Side-chain changes in a minibinder against an EFTu/EF1A C-terminal domain protein

The target is a translation elongation factor EFTu/EF1A C-terminal domain-containing protein from Gammaproteobacteria: MYSFNDNLDVIDDKPIKIIAKVSLFKTEEGGRHTPVVGAVAFRPNHNFGSAENRNFYIGQINFEKDDLVKPGEERTVEIVFLNVRGLKELLRIGTEWRIQEGPTLIAIGEVLKVET

The starting binder has 93 residues: QWSFQMMNNLLLQIYLFPKDMREPEVRSAYKDRIKDAIGDLRKKDDPAYKKLADALEKLLEALEKDPEEIKKAVEEARKKLEEAYEEEERENQ

The predicted pose of the binder on its target:
Amino acid sequence: MYSFNDNLDVIDDKPIKIIAKVSLFKTEEGGRHTPVVGAVAFRPNHNFGSAENRNFYIGQINFEKDDLVKPGEERTVEIVFLNVRGLKELLRIGTEWRIQEGPTLIAIGEVLKVET
Amino acid sequence: QWSFQMMNNLLLQIYLFPKDMREPEVRSAYKDRIKDAIGDLRKKDDPAYKKLADALEKLLEALEKDPEEIKKAVEEARKKLEEAYEEEERENQ
């Protein structure tokens, strides 16, 4: 497998799981125009830096299957990340980070619990 | 708007999870992101970016196909992304 990204070096097949509060921005704040459908796989980009940061991580946000999460709402959910170099050290209880779809900032996450 | 890192992460997501494209809402969401990235690339009037945009258009078509064809299209787009990144790095020296 050739390298897609020098910053996304997967170091373990076992993913990193956390419990996080995910707070979606309202549409008028620049967030999504449509709800997130809980039954559908949702893998936005996770940015633990400033708005100018280029290091993005991949993690599936697991909303409840029958949920419909509207812009401006928040949920406490499991997030399952690819276990790449450097990520584990960023995932500390209380850490807030930016959640994006491409260049669009759609939510803020807050780490509540880190699982193994 | 779209950085090389954002495009690389988009490609990696599709490469690692090509079976997710079987779900129409997932496929449509990725197509929208790819189309948005293509739009940004074509505004720049740069041969390397044009080649990358062309590869991304082929990926759009491939998202309707089976996982192996999706992965192949991602690999081609990744090659064009690397070429564009290297060209920009050379120009910034």
């Amino acid at each position: 497998m050739y390298s897609f990204n020098d910053n996304l070096d997967v170091i373990d097949d076992k993913p990193i799981k956390i419990i996080a509060k995910v707070s979606l921005f309202k549409t008028e704040e620049g967030g999504r125009h449509t709800p997130v459908v809980g039954a559908v796989a949702f893998r936005p980009n996770h940015n633990f830096g400033s708005a100018e940061n280029r290091n993005f991580y991949i993690g599936q946000i697991n909303f409840e299957k029958d949920d419909l999460v509207k812009p401006g709402e928040e949920r406490t959910v499991e997030i399952v990340f690819l276990n790449v170099r450097g990520l584990k050290e960023l995932l500390r209880i209380g850490t807030e980070w930016r959640i994006q779809e491409g260049p669009t900032l759609i939510a803020i996450g807050e780490v509540l619990k880190v699982e193994t | 708007q779209w950085s090389f890192q954002m495009m690389n992460n988009l490609l990696l997501q599709i490469y690692l999870f090509p079976k997710d494209m079987r779900e129409p809402e997932v496929r449509s969401a990725y197509k929208d992101r790819i189309k948005d990235a293509i739009g940004d690339l074509r505004k720049k009037d740069d041969p390397a970016y044009k080649k990358l945009a062309d590869a991304l258009e082929k990926l759009l078509e491939a998202l309707e196909k089976d996982p192996e064809e999706i992965k192949k299209a991602v690999e081609e787009a990744r090659k064009k992304l690397e070429e564009a990144y290297e060209e920009e790095e050379r120009e910034n020296q």

The site includes the target's hydrophobic Phe4, Leu8, Phe56 and Ile58, its charged Arg43, Arg54 and Glu101, and loop residues Val40, Gly102 and Pro103. Binder helix 1 runs across it, with helices 2, 3 and 5 adding contacts. Every structure and verdict here comes from a prediction model's rating of the interface, not from experiment. Each round is compared with the reference, the best design so far.

Round 1. Y15R replaces binder Tyr15, which rests against target Phe4 from helix 1. The modelled interface deteriorates, and the reference stays. Arg15 finds no lasting partner, and binder Leu12 and Val74 also lose Phe4. A flexible, charged side chain is probably a poor substitute for a ring beside this hydrophobic residue.

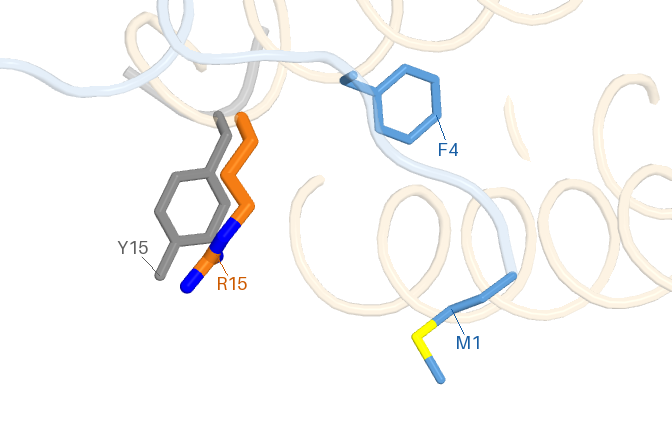
Y15R near target Met1 and Phe4, with the old side chain gray, the new one orange and target residues blue. Here and below, any dashes link polar atoms that lie close in one sampled model; the discussion ignores those that don't recur across predictions.

Round 2. F17V and D20N alter two binder neighbors of target Arg43: loop residue Phe17 lies against it, and Asp20 in helix 2 forms a salt bridge with it. The pair ranks far lower and is dropped. The model cannot place this variant reliably. Removing both ring and charge plausibly leaves Arg43 unsupported, though the two effects cannot be separated.

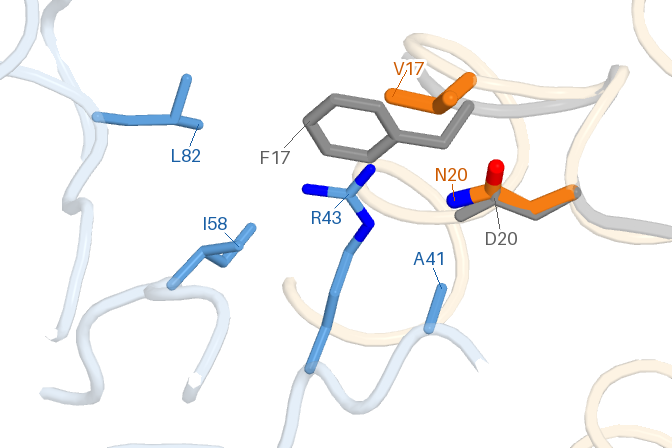
F17V and D20N, laid onto the reference pose, with target Ala41, Arg43, Ile58 and Leu82.

Round 3. Q13D changes binder Gln13 in helix 1, which hydrogen-bonds to target Asn45 and the Arg43 backbone and touches Ile58. The calculation favors the mutation, and it enters the reference. Asp13 trades those contacts for a salt bridge with Arg43, and binder Tyr30 gains a hydrogen bond to the same arginine. Charge pairing probably outweighs the lost neutral bonds.

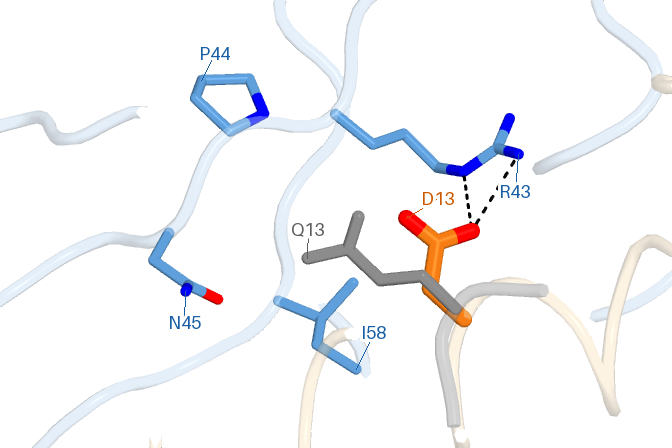
Q13D with target Arg43, Pro44, Asn45 and Ile58.

Round 4. Q5E acts on binder Gln5 in helix 1, which now touches target Phe56 and hydrogen-bonds to the backbone of Arg54, Asn55 and Phe56. The modelled interface improves, so Glu5 is carried forward. It keeps the Phe56 contact and lies along Arg54, forming a salt bridge. Engaging the arginine's side chain is the likely benefit.

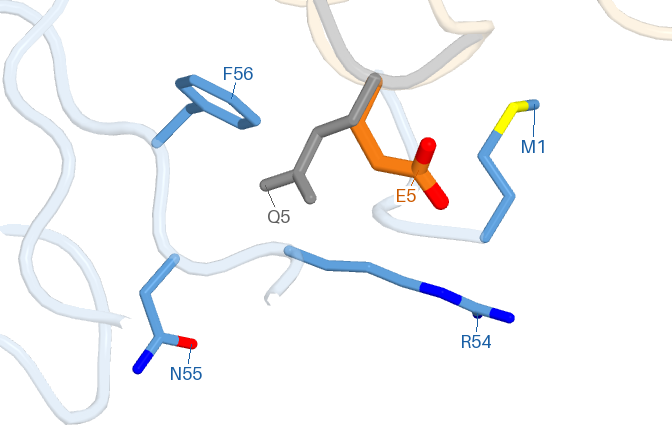
Q5E with target Met1, Arg54, Asn55 and Phe56.

Round 5. L11Y puts a ring in place of binder Leu11, a helix 1 residue that only grazes target Phe4. The variant is far inferior by the score and is discarded. No dependable binding arrangement emerges, and the leucine's marginal contact does not explain why. The bulkier tyrosine may disturb the binder's own packing.

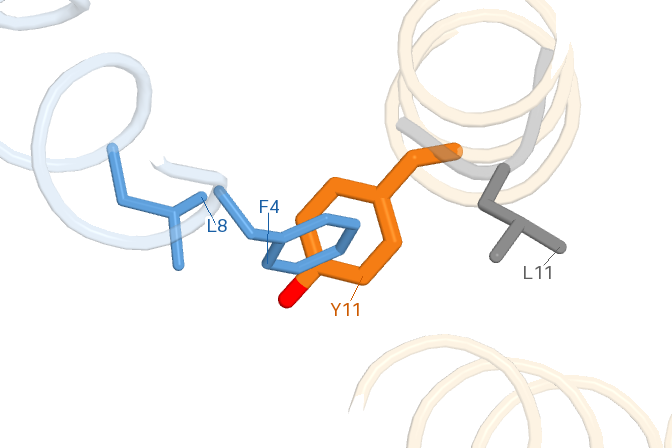
L11Y, laid onto the reference pose, with target Phe4 and Leu8.

Round 6. V26I and D36K both fall in binder helix 3, where Val26 sits against target Val40 and Asp36 brushes Pro103. Together they are strongly disfavored, and neither is kept. Ile26 meets target Ala41 instead, Lys36 has no consistent partner, and binder Arg33 loses target Glu101. Either the added bulk or the charge reversal could be unsettling the helix.

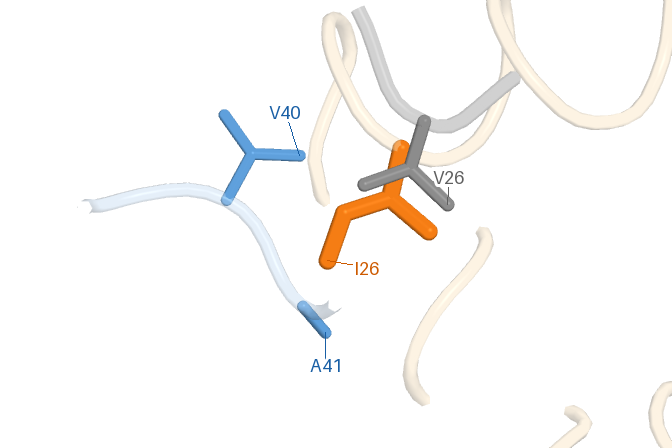
V26I with target Val40 and Ala41.

Round 7. E5Y exchanges binder Glu5, which contacts target Phe56 and ion-pairs with Arg54, for an aromatic residue. The ranking is essentially unchanged, so Glu5 stays. Tyr5 lies against both target residues and hydrogen-bonds to Arg54. Apparently a neutral side chain can serve here if it engages the arginine well.

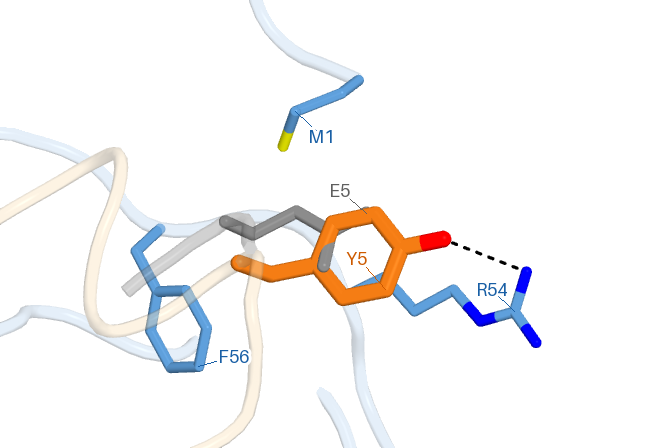
E5Y with target Met1, Arg54 and Phe56.

Round 8. N9A trims binder Asn9 in helix 1, which touches target Phe56 and Ile58 and hydrogen-bonds to the Phe56 backbone. The variant ranks higher and becomes the reference. Ala9 only skims target Leu8, Asn45, Phe56 and Ile58, while binder Arg33 gains a hydrogen bond to the Arg43 backbone. Burying a polar amide in this largely hydrophobic patch may cost more than its hydrogen bond returns.

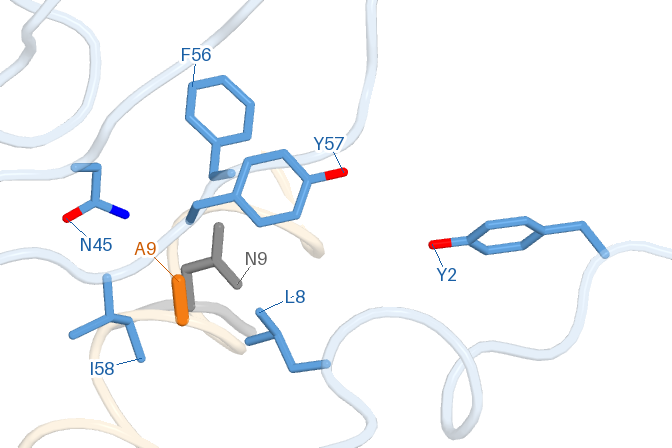
N9A with target Tyr2, Leu8, Asn45, Phe56, Tyr57 and Ile58.

Round 9. Y30R replaces binder Tyr30 in helix 3, a hydrogen-bond partner of target Arg43. The modelled interface deteriorates sharply, and the tyrosine is retained. Arg30 bonds to the backbone of target Ala41 but brings its positive charge close to Arg43. Repulsion is the likely cause, and binder Arg33 also loses its bonds to target Asn45 and the Arg43 backbone.

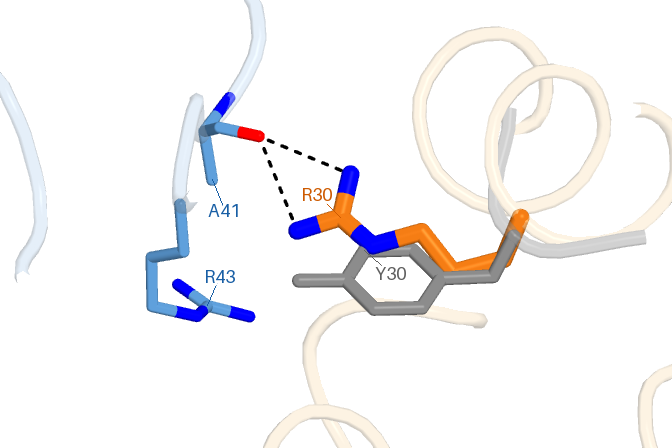
Y30R with target Ala41 and Arg43.

Round 10. Y85F removes the hydroxyl from binder Tyr85 in helix 5, which leans on target Tyr2 and Phe4. The calculation has no clear preference, and the reference stands. Phe85 keeps only the Phe4 contact, suggesting that the hydroxyl and the Tyr2 contact add little.

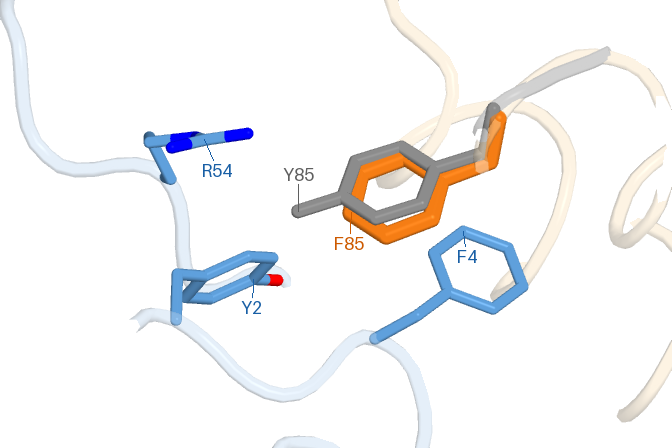
Y85F with target Tyr2, Phe4 and Arg54.

Round 11. A9V and A29N enlarge two binder alanines: Ala9 lightly contacts the patch around target Phe56, and Ala29 in helix 3 has no regular partner. The combination is superior by the score, and both mutations are carried forward. Val9 nestles against target Asn45, Phe56 and Ile58, while Asn29 hydrogen-bonds to Glu101. Fuller nonpolar packing and the new polar contact could each help, but neither is tested alone.

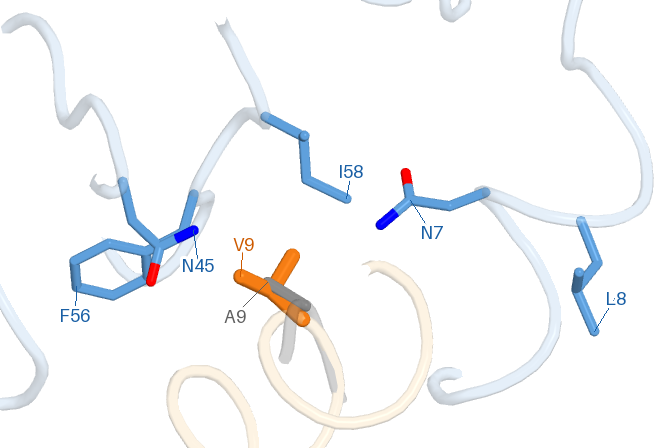
A9V with target Asn7, Leu8, Asn45, Phe56 and Ile58.

Round 12. Q1L changes the binder's N-terminal Gln1, which makes glancing contact with target Pro103. The variant ranks about level and is not adopted. Leu1 is just as peripheral, so side-chain chemistry probably matters little here.

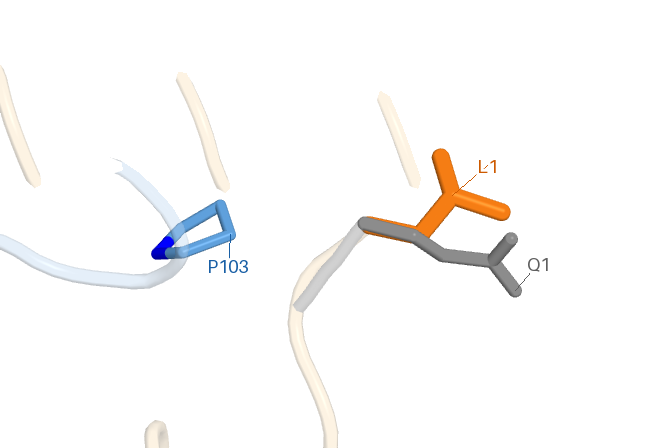
Q1L with target Pro103.

Round 13. L12V shortens binder Leu12, which reaches from helix 1 to target Asn7, Leu8 and Ile58. The modelled interface holds steady, and the leucine stays. Val12 gives up Asn7 but keeps Leu8 and Ile58, which seem to be the more important partners.

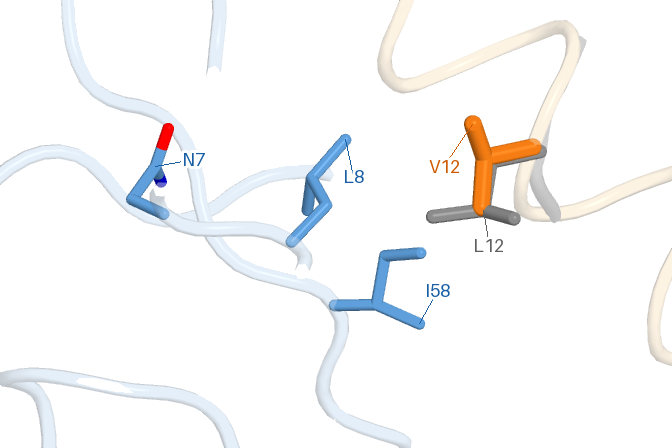
L12V with target Asn7, Leu8 and Ile58.

Round 14. L12F puts a larger side chain at that same binder position, beside target Asn7, Leu8 and Ile58. It is neither favored nor disfavored, leaving the reference as it is. Phe12 keeps Leu8 and Ile58 and reaches target Val10 and Leu82, while binder Val9 loses target Asn45. The patch appears to accept hydrophobic residues of several sizes without rewarding extra bulk.

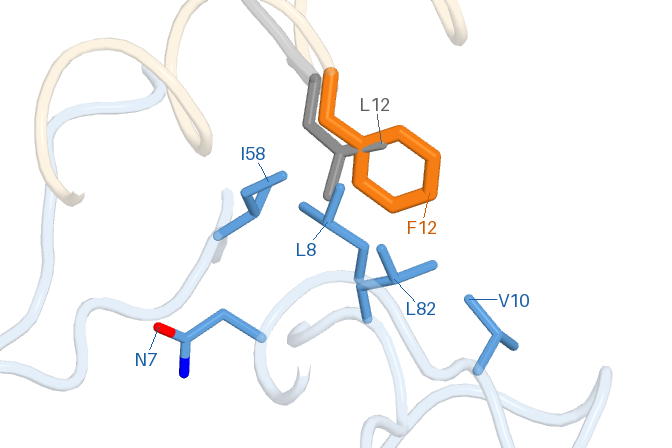
L12F with target Asn7, Leu8, Val10, Ile58 and Leu82.

Round 15. W2S and M6T shrink binder Trp2, in the N-terminal loop, and Met6, in helix 1. Both cover target Gly102 and Pro103, and Met6 also meets Phe56. The pair ranks much lower and is set aside. Ser2 hardly reaches Pro103, and Thr6 keeps only Phe56. Uncovering the target loop probably explains the drop, though each mutation's share is unknown.

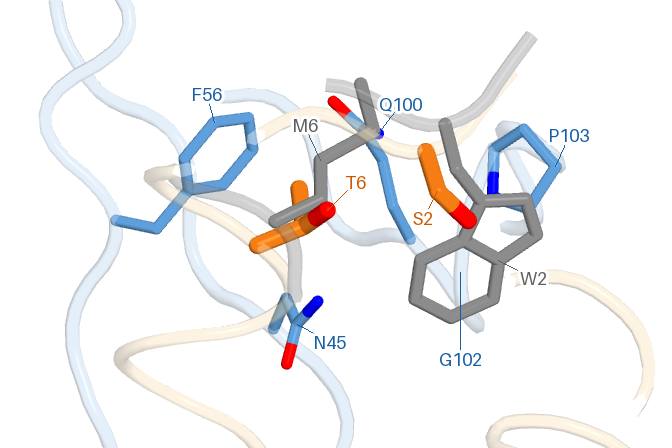
W2S and M6T with target Asn45, Phe56, Gln100, Gly102 and Pro103.

Round 16. E5D shortens binder Glu5, the neighbor of target Phe56 and salt-bridge partner of Arg54. The two designs are comparable by the score, and Glu5 remains. Asp5 preserves those interactions and also touches target Met1. As with tyrosine, engaging Arg54 seems to matter more than exact shape.

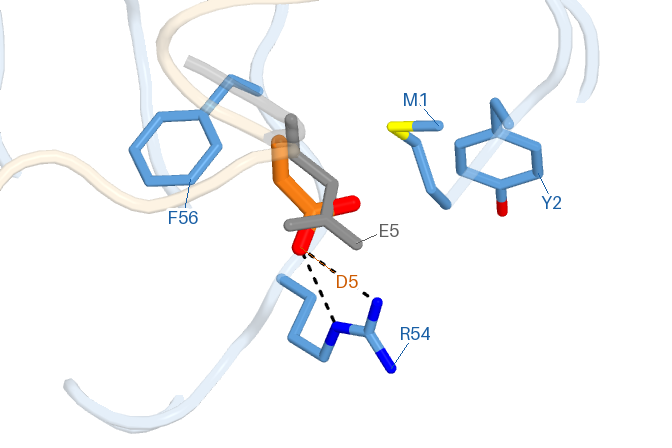
E5D with target Met1, Tyr2, Arg54 and Phe56.

Round 17. R78K swaps binder Arg78 in helix 5, now only faintly in contact with target Phe4 and Asn5, for another basic residue. The ranking hardly moves, and the mutation is not kept. Lys78 rests against target Met1 instead, suggesting that one peripheral contact serves about as well as another.

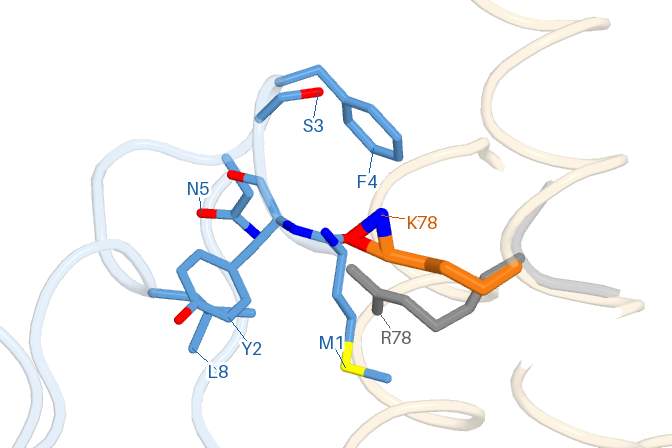
R78K with target Met1, Tyr2, Ser3, Phe4, Asn5 and Leu8.

The best design is the round 11 variant, which carries Q5E, N9V, Q13D and A29N relative to the start. It ranks far higher than the starting binder, and its interface is predicted with confidence. Its sequence is: QWSFEMMNVLLLDIYLFPKDMREPEVRSNYKDRIKDAIGDLRKKDDPAYKKLADALEKLLEALEKDPEEIKKAVEEARKKLEEAYEEEERENQ

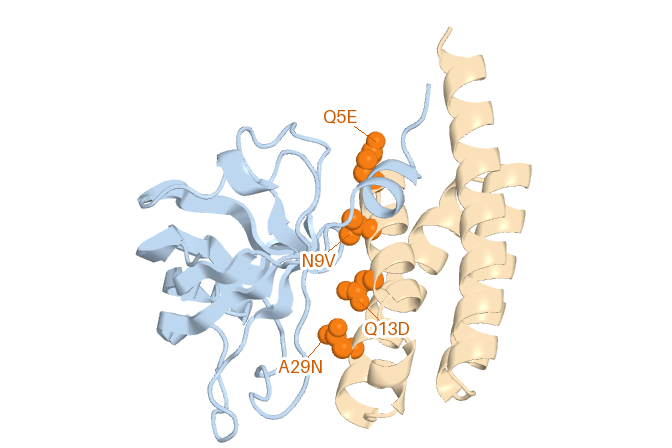
The final complex, with the target pale blue, the binder pale orange and side chains that differ from the start as orange spheres.

For this target, the predictions favor surrounding Arg43 with acidic and aromatic binder residues: Asp13 and Asp20 for salt bridges, Phe17 for packing and Tyr30 for a hydrogen bond. Target Arg54 needs a direct partner at binder position 5, where glutamate, aspartate and tyrosine fare alike. The patch around target Leu8, Phe56 and Ile58 suits a small nonpolar residue at binder position 9 and a hydrophobic one of variable size at 12.

The favored design also covers target Gly102 and Pro103 with binder Trp2 and Met6, meets target Val40 with Val26, and engages target Glu101 through Asn29 and Arg33. The evidence for these comes from paired mutations, so individual contributions are uncertain.

The calculations argue against arginine at binder positions 15 and 30, tyrosine at 11, and V26I combined with D36K. They also disfavor shrinking Trp2 and Met6 together, or removing both the ring at 17 and the charge at 20. Binder positions 1, 78 and 85 tolerate the mutations tried, with no predicted gain.